Researcher: The target is an N-acetyltransferase from Halobacteriales: MIVRRASEADAADVQRVARTAWRVDYPEVLNRENAAEAATDWYDDATITQAIERPDTRLYVASLGNEVVGFAHTYVGEDRGDVLRLYVAPGYRQQGVGTALLDRAVTDLFEAGAEAVRAMVLTANDHGRAFYEDAGFELGTEDAETAIDGETHAECRYRLDEAQWAAIEA

The starting design is a 63-residue minibinder: GKSMREELEEVAEEYRETGNFKGAAKAQSEIFKKFAEKSKDIEEVYKLEKEFQYQLLQLAKNQ

A model of the two together, with the target as the first chain:
Amino acid sequence: MIVRRASEADAADVQRVARTAWRVDYPEVLNRENAAEAATDWYDDATITQAIERPDTRLYVASLGNEVVGFAHTYVGEDRGDVLRLYVAPGYRQQGVGTALLDRAVTDLFEAGAEAVRAMVLTANDHGRAFYEDAGFELGTEDAETAIDGETHAECRYRLDEAQWAAIEA
Amino acid sequence: GKSMREELEEVAEEYRETGNFKGAAKAQSEIFKKFAEKSKDIEEVYKLEKEFQYQLLQLAKNQ
């Protein structure tokens, strides 16, 4: 398995991974064709090109053989990094693809000078939440403060500090 | 002009009235691209993108 920075040549494969993940993951909300169409609209060629070309974002692909089976999209801030999106093709899940993408993305963010990395996950996405928790991320203080506001947020924000990451890699 | 949040809120309101998920997703995509090209604070654009994508999915669940 290879994890690398994406190029524009990967755009169709990235769109396919997004489309296939959405078709499977959201059947109770949408029919499968609406989910696939939305993924295509939200991950069109222009969006992918911006993710690759902007100096403050990065796009990574994971490949098995010559097949792209996952991608991660990150934001590179001065003191903070964000994992904006991470998708694995449904047929390749639970084979370490997501972990390999996350490891590369997080390593690169800390090497660029981030003090913390954040990831945002739907509150109802138990598998996504477990994924980040198993990777050593902790629920952010903003979500721990929801009781003060009296509201339940649709997404949770997870955080990993450089010290936590260093301990994991030790 | 209107803020990115204001434009996205209008899409959500039209979706509540029409139930047209395909139209709403496409309208969101155009707004995301427009503000991503214009913005010097791309982090805020991506934050709003995630917020409103999740909101649209939640609205569609209730239909």
């Amino acid at each position: 398995m290879i994890v690398r920075r994406a190029s524009e040549a990967d755009a169709a494969d990235v769109q396919r991974v997004a489309r296939t993940a959405w078709r499977v993951d959201y059947p109770e909300v949408l029919n499968r064709e609406n989910a696939a169409e939305a993924a295509t609209d939200w991950y069109d060629d222009a969006t992918i090109t911006q993710a690759i070309e902007r100096p403050d974002t990065r796009l990574y692909v994971a490949s098995l053989g010559n097949e792209v089976v996952g991608f991660a999209h990150t934001y590179v801030g001065e003191d903070r990094g964000d994992v904006l999106r991470l998708y694995v093709a449904p047929g390749y899940r639970q084979q370490g693809v997501g972990t390999a993408l996350l490891d590369r993305a997080v390593t690169d963010l800390f090497e660029a000078g981030a003090e913390a990395v954040r990831a945002m996950v739907l509150t109802a996405n138990d598998h996504g939440r477990a994924f980040y928790e198993d990777a050593g991320f902790e629920l952010g203080t903003e979500d721990a403060e929801t009781a003060i506001d009296g509201e339940t947020h649709a997404e949770c924000r997870y955080r990993l500090d450089e010290a936590q990451w260093a301990a994991i890699e030790a | 002009g209107k803020s990115m949040r204001e434009e996205l809120e209008e899409v959500a309101e039209e979706y509540r009235e029409t139930g047209n998920f395909k139209g709403a997703a496409k309208a969101q995509s155009e707004i995301f691209k427009k503000f991503a090209e214009k913005s010097k604070d791309i982090e805020e654009v991506y934050k709003l993108e995630k917020e409103f994508q999740y909101q649209l999915l939640q609205l569609a669940k209730n239909q």

How does it sit?

Modeller: Its second helix lies along the target helix bearing A38, D41 and W42. Its third runs from the target's sheet, near Y75 and R85, to target W22 and the adjoining loop. All structures and outcomes here are computed predictions of the interface, not measurements.

Researcher: The first step is E37W with K50W. Binder E37 grazes target Q50, while binder K50 hydrogen-bonds to the backbone of target L84 and M120.

Modeller: The pair is predicted to be neutral, so the start remains the reference, the design each step builds on. Binder W37 meets target Q50, and binder W50 lies against target R85, M120, V121 and E155. Added packing may offset the lost hydrogen bonds.

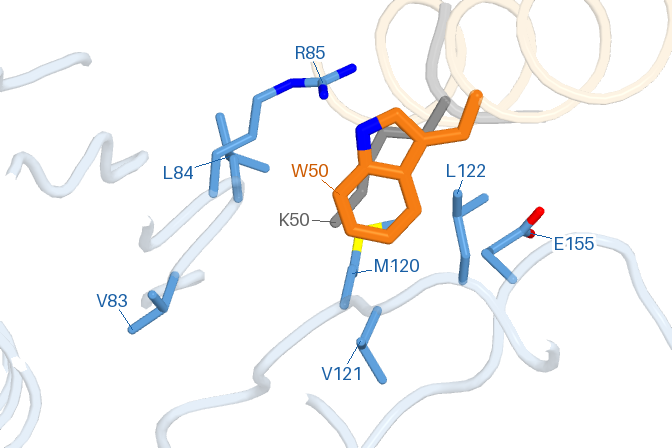
K50W is shown with the old side chain gray, the new one orange, and target residues, including R85 and M120, blue. In every panel, a dashed line is a polar contact in that particular model; a bond that most other predictions lack is treated as absent in the text.

Researcher: What about A25F with S29Q? Binder A25 sits against target A38 and W42, and binder S29 hydrogen-bonds to target D41's backbone.

Modeller: The calculation disfavors them. No reliable placement emerges, perhaps because larger side chains crowd the closely apposed helices.

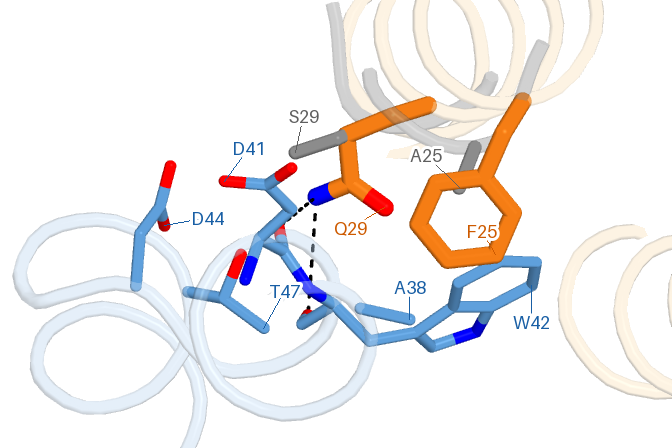
A25F and S29Q appear beside target A38, D41 and W42.

Researcher: And K47R with Y54I? Binder K47 sits near the like-charged target R157, and binder Y54 touches target L122 and E155.

Modeller: This step is strongly favored and becomes the reference. Binder R47 reaches target M120, though still near R157, and binder I54 nestles among target W22, L30 and L122. A branched aliphatic side chain plausibly suits that hydrophobic patch, but either replacement could be responsible.

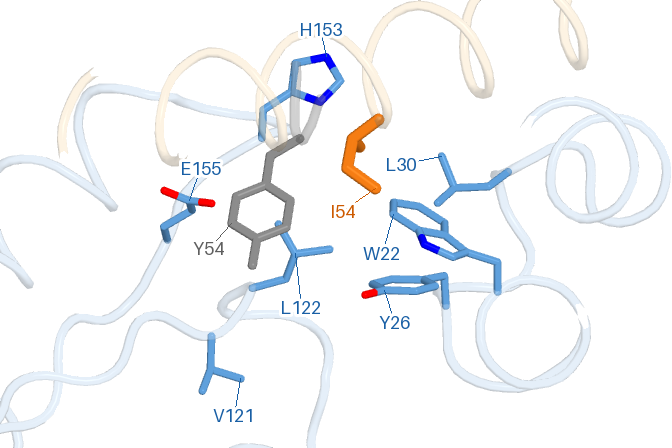
Y54I is drawn among target W22, L30 and L122.

Researcher: Then I54V shortens that isoleucine, alongside Q55K at a position without steady target contact.

Modeller: Together they are predicted to be deleterious. The valine keeps target L122 and finds A154, but loses W22 and L30, suggesting it is too short to span the patch.

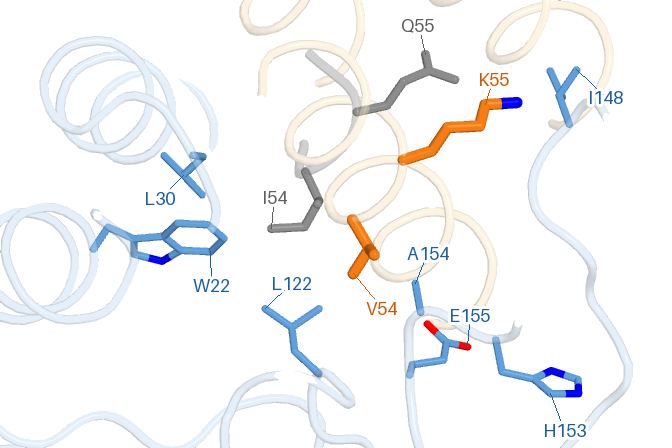
I54V and Q55K appear with target W22, L122 and A154.

Researcher: How do E37K and Q55D fare? Binder E37 now has a backbone hydrogen bond with target R54, while binder Q55 has no steady partner.

Modeller: They are predicted to destabilize the complex greatly. The binder shifts, and its K37 only brushes target Q50. Placing a positive charge near target R54 may contribute.

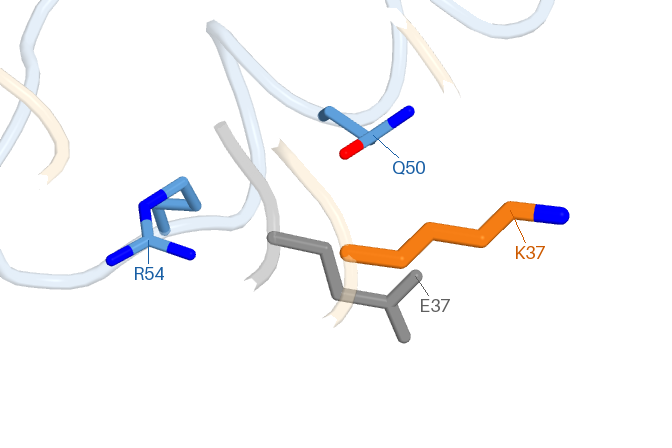
E37K is shown near target Q50 and R54.

Researcher: Take K50Y with A60L. Binder K50 touches target R85 and E155 and hydrogen-bonds to M120's backbone; binder A60 skims target N31 and N34.

Modeller: The calculation strongly disfavors this. The tyrosine contacts target R85, L122 and E155 without that hydrogen bond, and the leucine meets target V29. Since tryptophan was tolerated at binder position 50 earlier, the lost bond is an incomplete explanation.

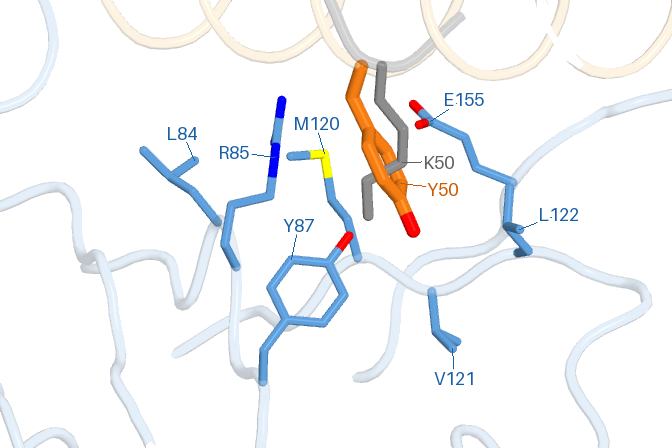
K50Y is drawn with target R85, M120, L122 and E155.

Researcher: What of L56E with K61A? Binder L56 grazes target W42; binder K61 rests on target V29 and L30 and hydrogen-bonds to E28's backbone.

Modeller: They are predicted to be highly deleterious. The binder's position becomes uncertain. Losing the loop contacts and putting a carboxylate beside target W42 could both matter.

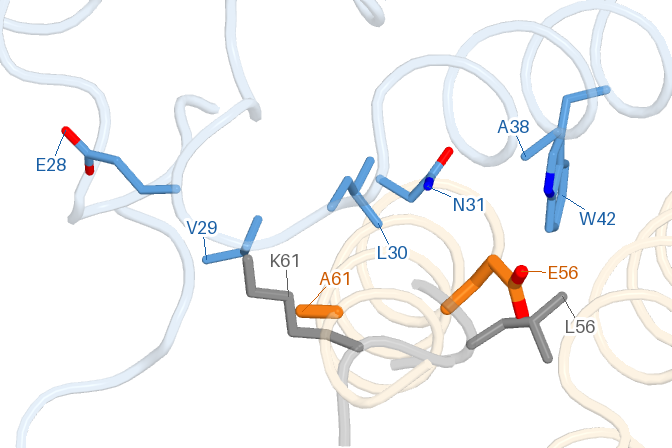
K61A and L56E appear with target E28, V29, L30 and W42.

Researcher: And L57Q with K61Q? Binder L57 contacts target W22, L30, N34, A35 and W42, while binder K61 holds that same loop.

Modeller: A large destabilization is predicted. No dependable arrangement results, possibly because polar glutamine is a poor substitute for leucine between two target tryptophans.

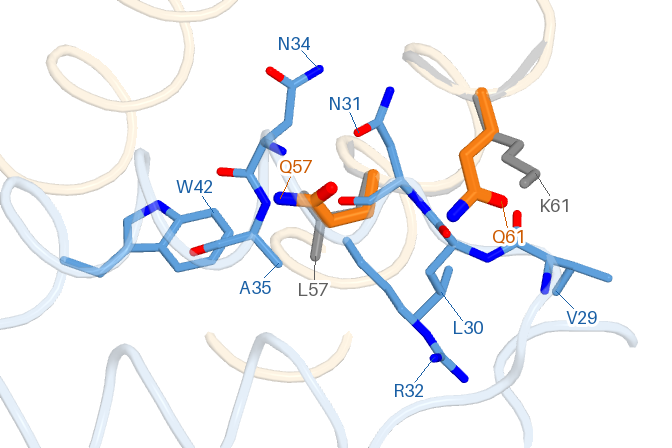
L57Q and K61Q are overlaid on the reference pose near target L30, A35 and W42.

Researcher: Consider F21M with I42M. Binder F21 lies on target N34 and A38, and binder I42 on target R54 and Y75.

Modeller: This step is disfavored. Binder M21 touches target A35 and A38, and binder M42 keeps the isoleucine's partners. Elsewhere, binder F32 leaves target W42. Flexible methionines may brace the helices less well.

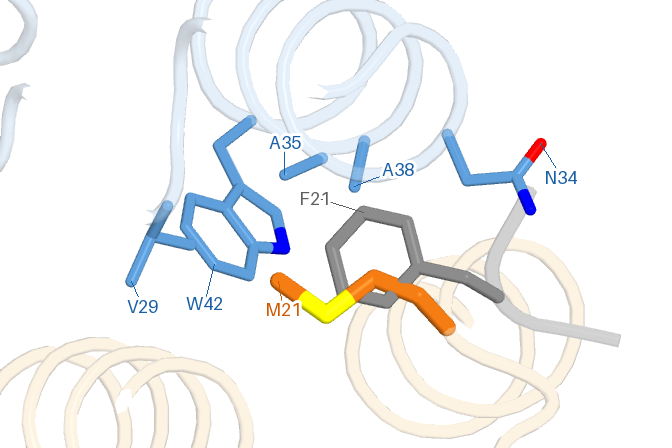
F21M is shown beside target N34, A35 and A38.

Researcher: What about E49A with L57F? Binder E49 forms a salt bridge with target R85, and binder L57 sits between target W22 and W42.

Modeller: The pair is heavily disfavored by the calculation. There is no trustworthy pose to inspect, but alanine cannot form the bridge, and phenylalanine may overfill the leucine's site.

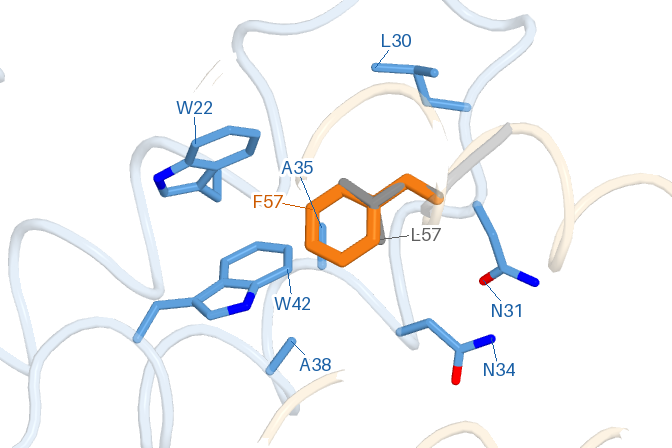
L57F is overlaid on the reference pose among target W22, L30 and W42.

Researcher: L57Y changes that same leucine, together with E43I. Binder E43 touches target D82 and M120 and pairs with target R157.

Modeller: These are predicted to be very deleterious. The isoleucine meets target Y75 and D82, while the tyrosine trades the leucine's partners for target Y26. The ring probably fits that site poorly.

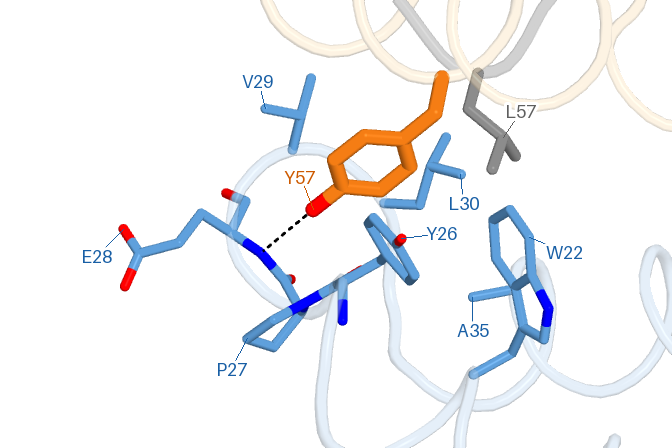
L57Y is drawn with target W22, Y26 and L30.

Researcher: And E49I with Q55Y, replacing the partner of target R85 and a glutamine with no steady contact?

Modeller: The complex is predicted to be much less stable. Neither new residue engages the target steadily, and the missing salt bridge is a likely cost.

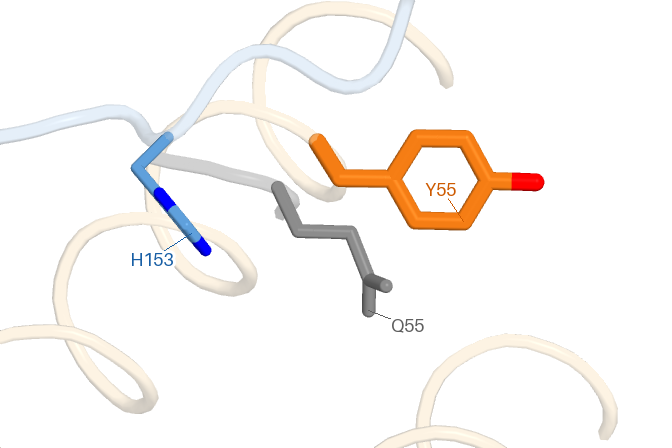
Q55Y is shown with target H153.

Researcher: How about F21Y with K26T? Binder F21 covers target N34 and A38; binder K26 just reaches target D41.

Modeller: The calculation disfavors them sharply. The binder cannot be placed reliably, so contacts offer no explanation, though burying an added hydroxyl can be costly.

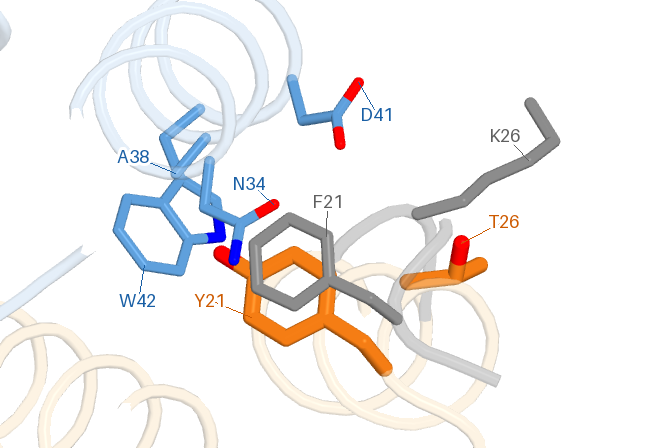
F21Y and K26T appear near target N34, A38 and D41.

Researcher: Take A27K with S29G. Binder A27 has no steady contact, and binder S29 hydrogen-bonds to target D41's backbone.

Modeller: They are predicted to destabilize the complex. The pose moves, the lysine finds no partner, and the glycine only skims target D41 and W42. Glycine lacks the hydroxyl and may also loosen the helix.

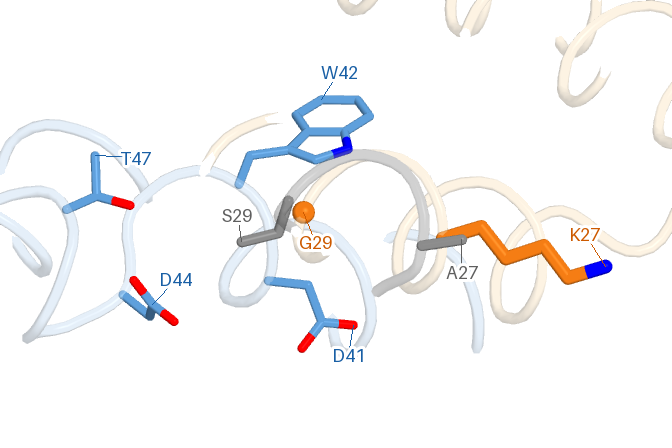
S29G and A27K are drawn with target D41 and W42.

Researcher: What of Q53A with I54M? Binder Q53 touches target W22 and W42, and binder I54 touches target W22, L30 and L122.

Modeller: This step is strongly disfavored. The alanine still reaches both tryptophans, while the methionine keeps target L122 but exchanges W22 and L30 for Y26. Valine lost the same partners, which hints that they matter.

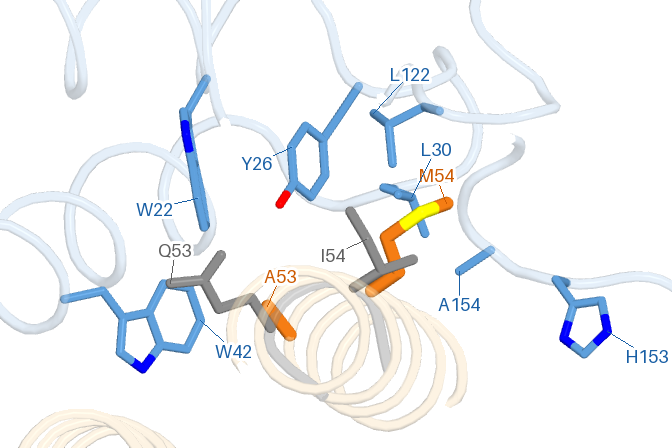
I54M and Q53A appear among target W22, Y26, W42 and L122.

Researcher: And A36V with E43P? Binder A36 has a backbone hydrogen bond with target R54. Binder E43 pairs with target R157 but lies near the like-charged target D82.

Modeller: They are predicted to stabilize the complex greatly, giving a new reference. The valine keeps the backbone bond and adds target Q50; the proline rests on target Y75 and D82. Extra packing and relief of repulsion may outweigh the lost salt bridge, and proline is often tolerated near a helix's start. Their separate contributions are unknown.

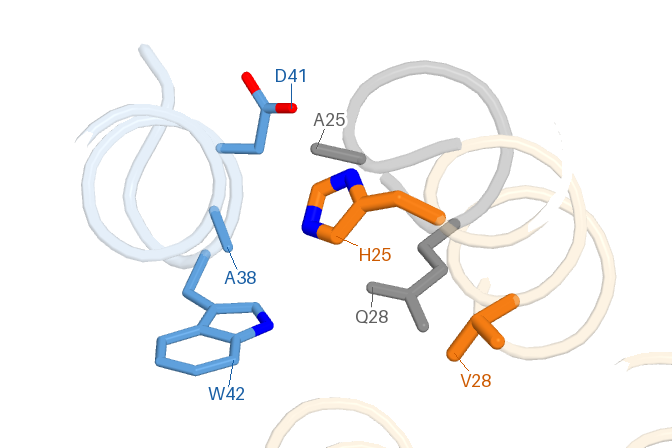
E43P is shown with target Y75, D82 and R157.

Researcher: Before going on from that design, there is the step made just ahead of it, on the previous reference: A25H with Q28V. There, binder A25 touches target A38 and binder Q28 hydrogen-bonds to target W42.

Modeller: That pair is predicted to be highly deleterious and is not carried forward. No settled pose emerges. Histidine may crowd the helices, and valine cannot make the glutamine's hydrogen bond.

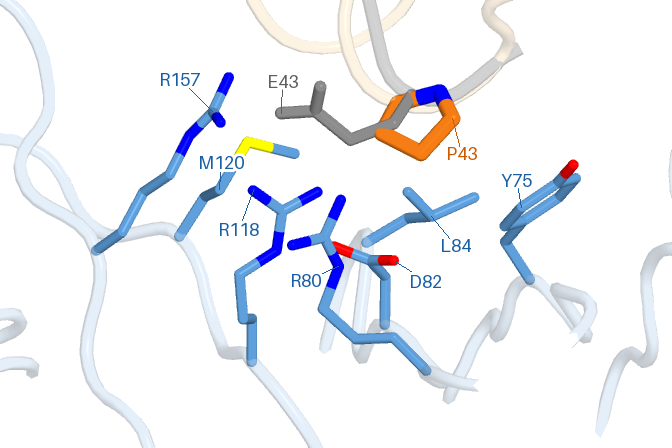
A25H and Q28V appear beside target A38, D41 and W42.

Researcher: On the reference carrying A36V and E43P, what about A25V with Q58K? Binder A25 touches target A38, and binder Q58 has no steady partner.

Modeller: The calculation disfavors them. The valine contacts target W42 as well as A38, and the lysine stays free. Even modest bulk at binder position 25 may be unwelcome, and valine suits helices less than alanine.

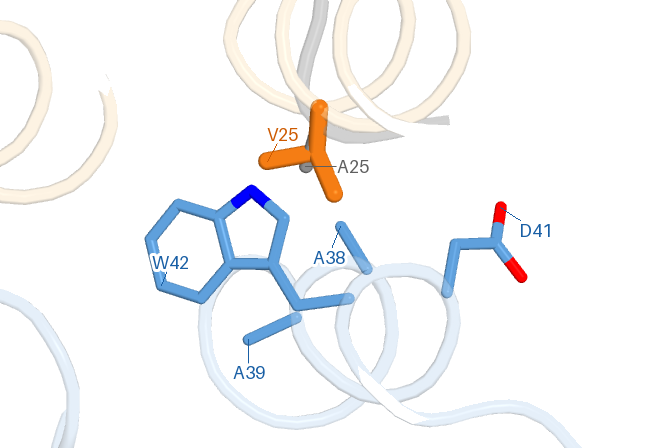
A25V is drawn with target A38 and W42.

Researcher: And K33R with E51L? Binder K33 pairs with target D44, touches A46 and T47, and has a backbone hydrogen bond with Q50. Binder E51 grazes target A154.

Modeller: They are predicted to be deleterious. The arginine keeps only the salt bridge, while the leucine reaches target T146, I148 and E155. Those gains apparently do not repay the lysine's lost contacts.

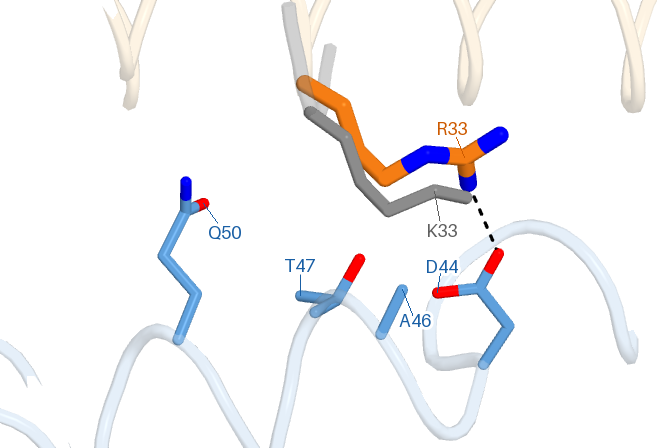
K33R is shown with target D44, A46, T47 and Q50.

Researcher: Which design comes out best?

Modeller: The one carrying A36V, E43P, K47R and Y54I, which the calculation strongly favors over the start: GKSMREELEEVAEEYRETGNFKGAAKAQSEIFKKFVEKSKDIPEVYRLEKEFQIQLLQLAKNQ

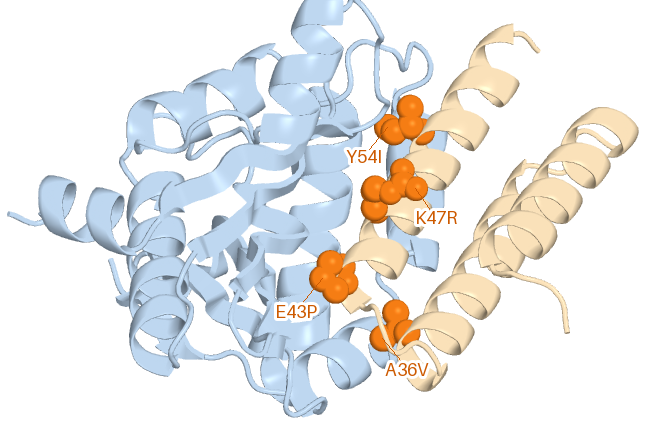
The final complex shows the target in pale blue and the binder in pale orange, with changed side chains as orange spheres.

Researcher: What does this target want from a binder?

Modeller: Replacements came in pairs, so single-position lessons are inferences. The predictions favor aliphatic binder I54 and L57 against the hydrophobic surface around target W22, with binder K61 on the neighboring loop. Along the target helix, they favor binder F21, a small A25, hydrogen bonds from Q28 and S29, and K33 paired with target D44. Toward the sheet, they favor binder E49 paired with target R85, binder R47 on target M120, and compact, uncharged binder V36, I42 and P43. They argue against bulk at binder position 25, aromatic or polar residues at 57, shorter or more flexible ones at 54, and removing the charge at 49.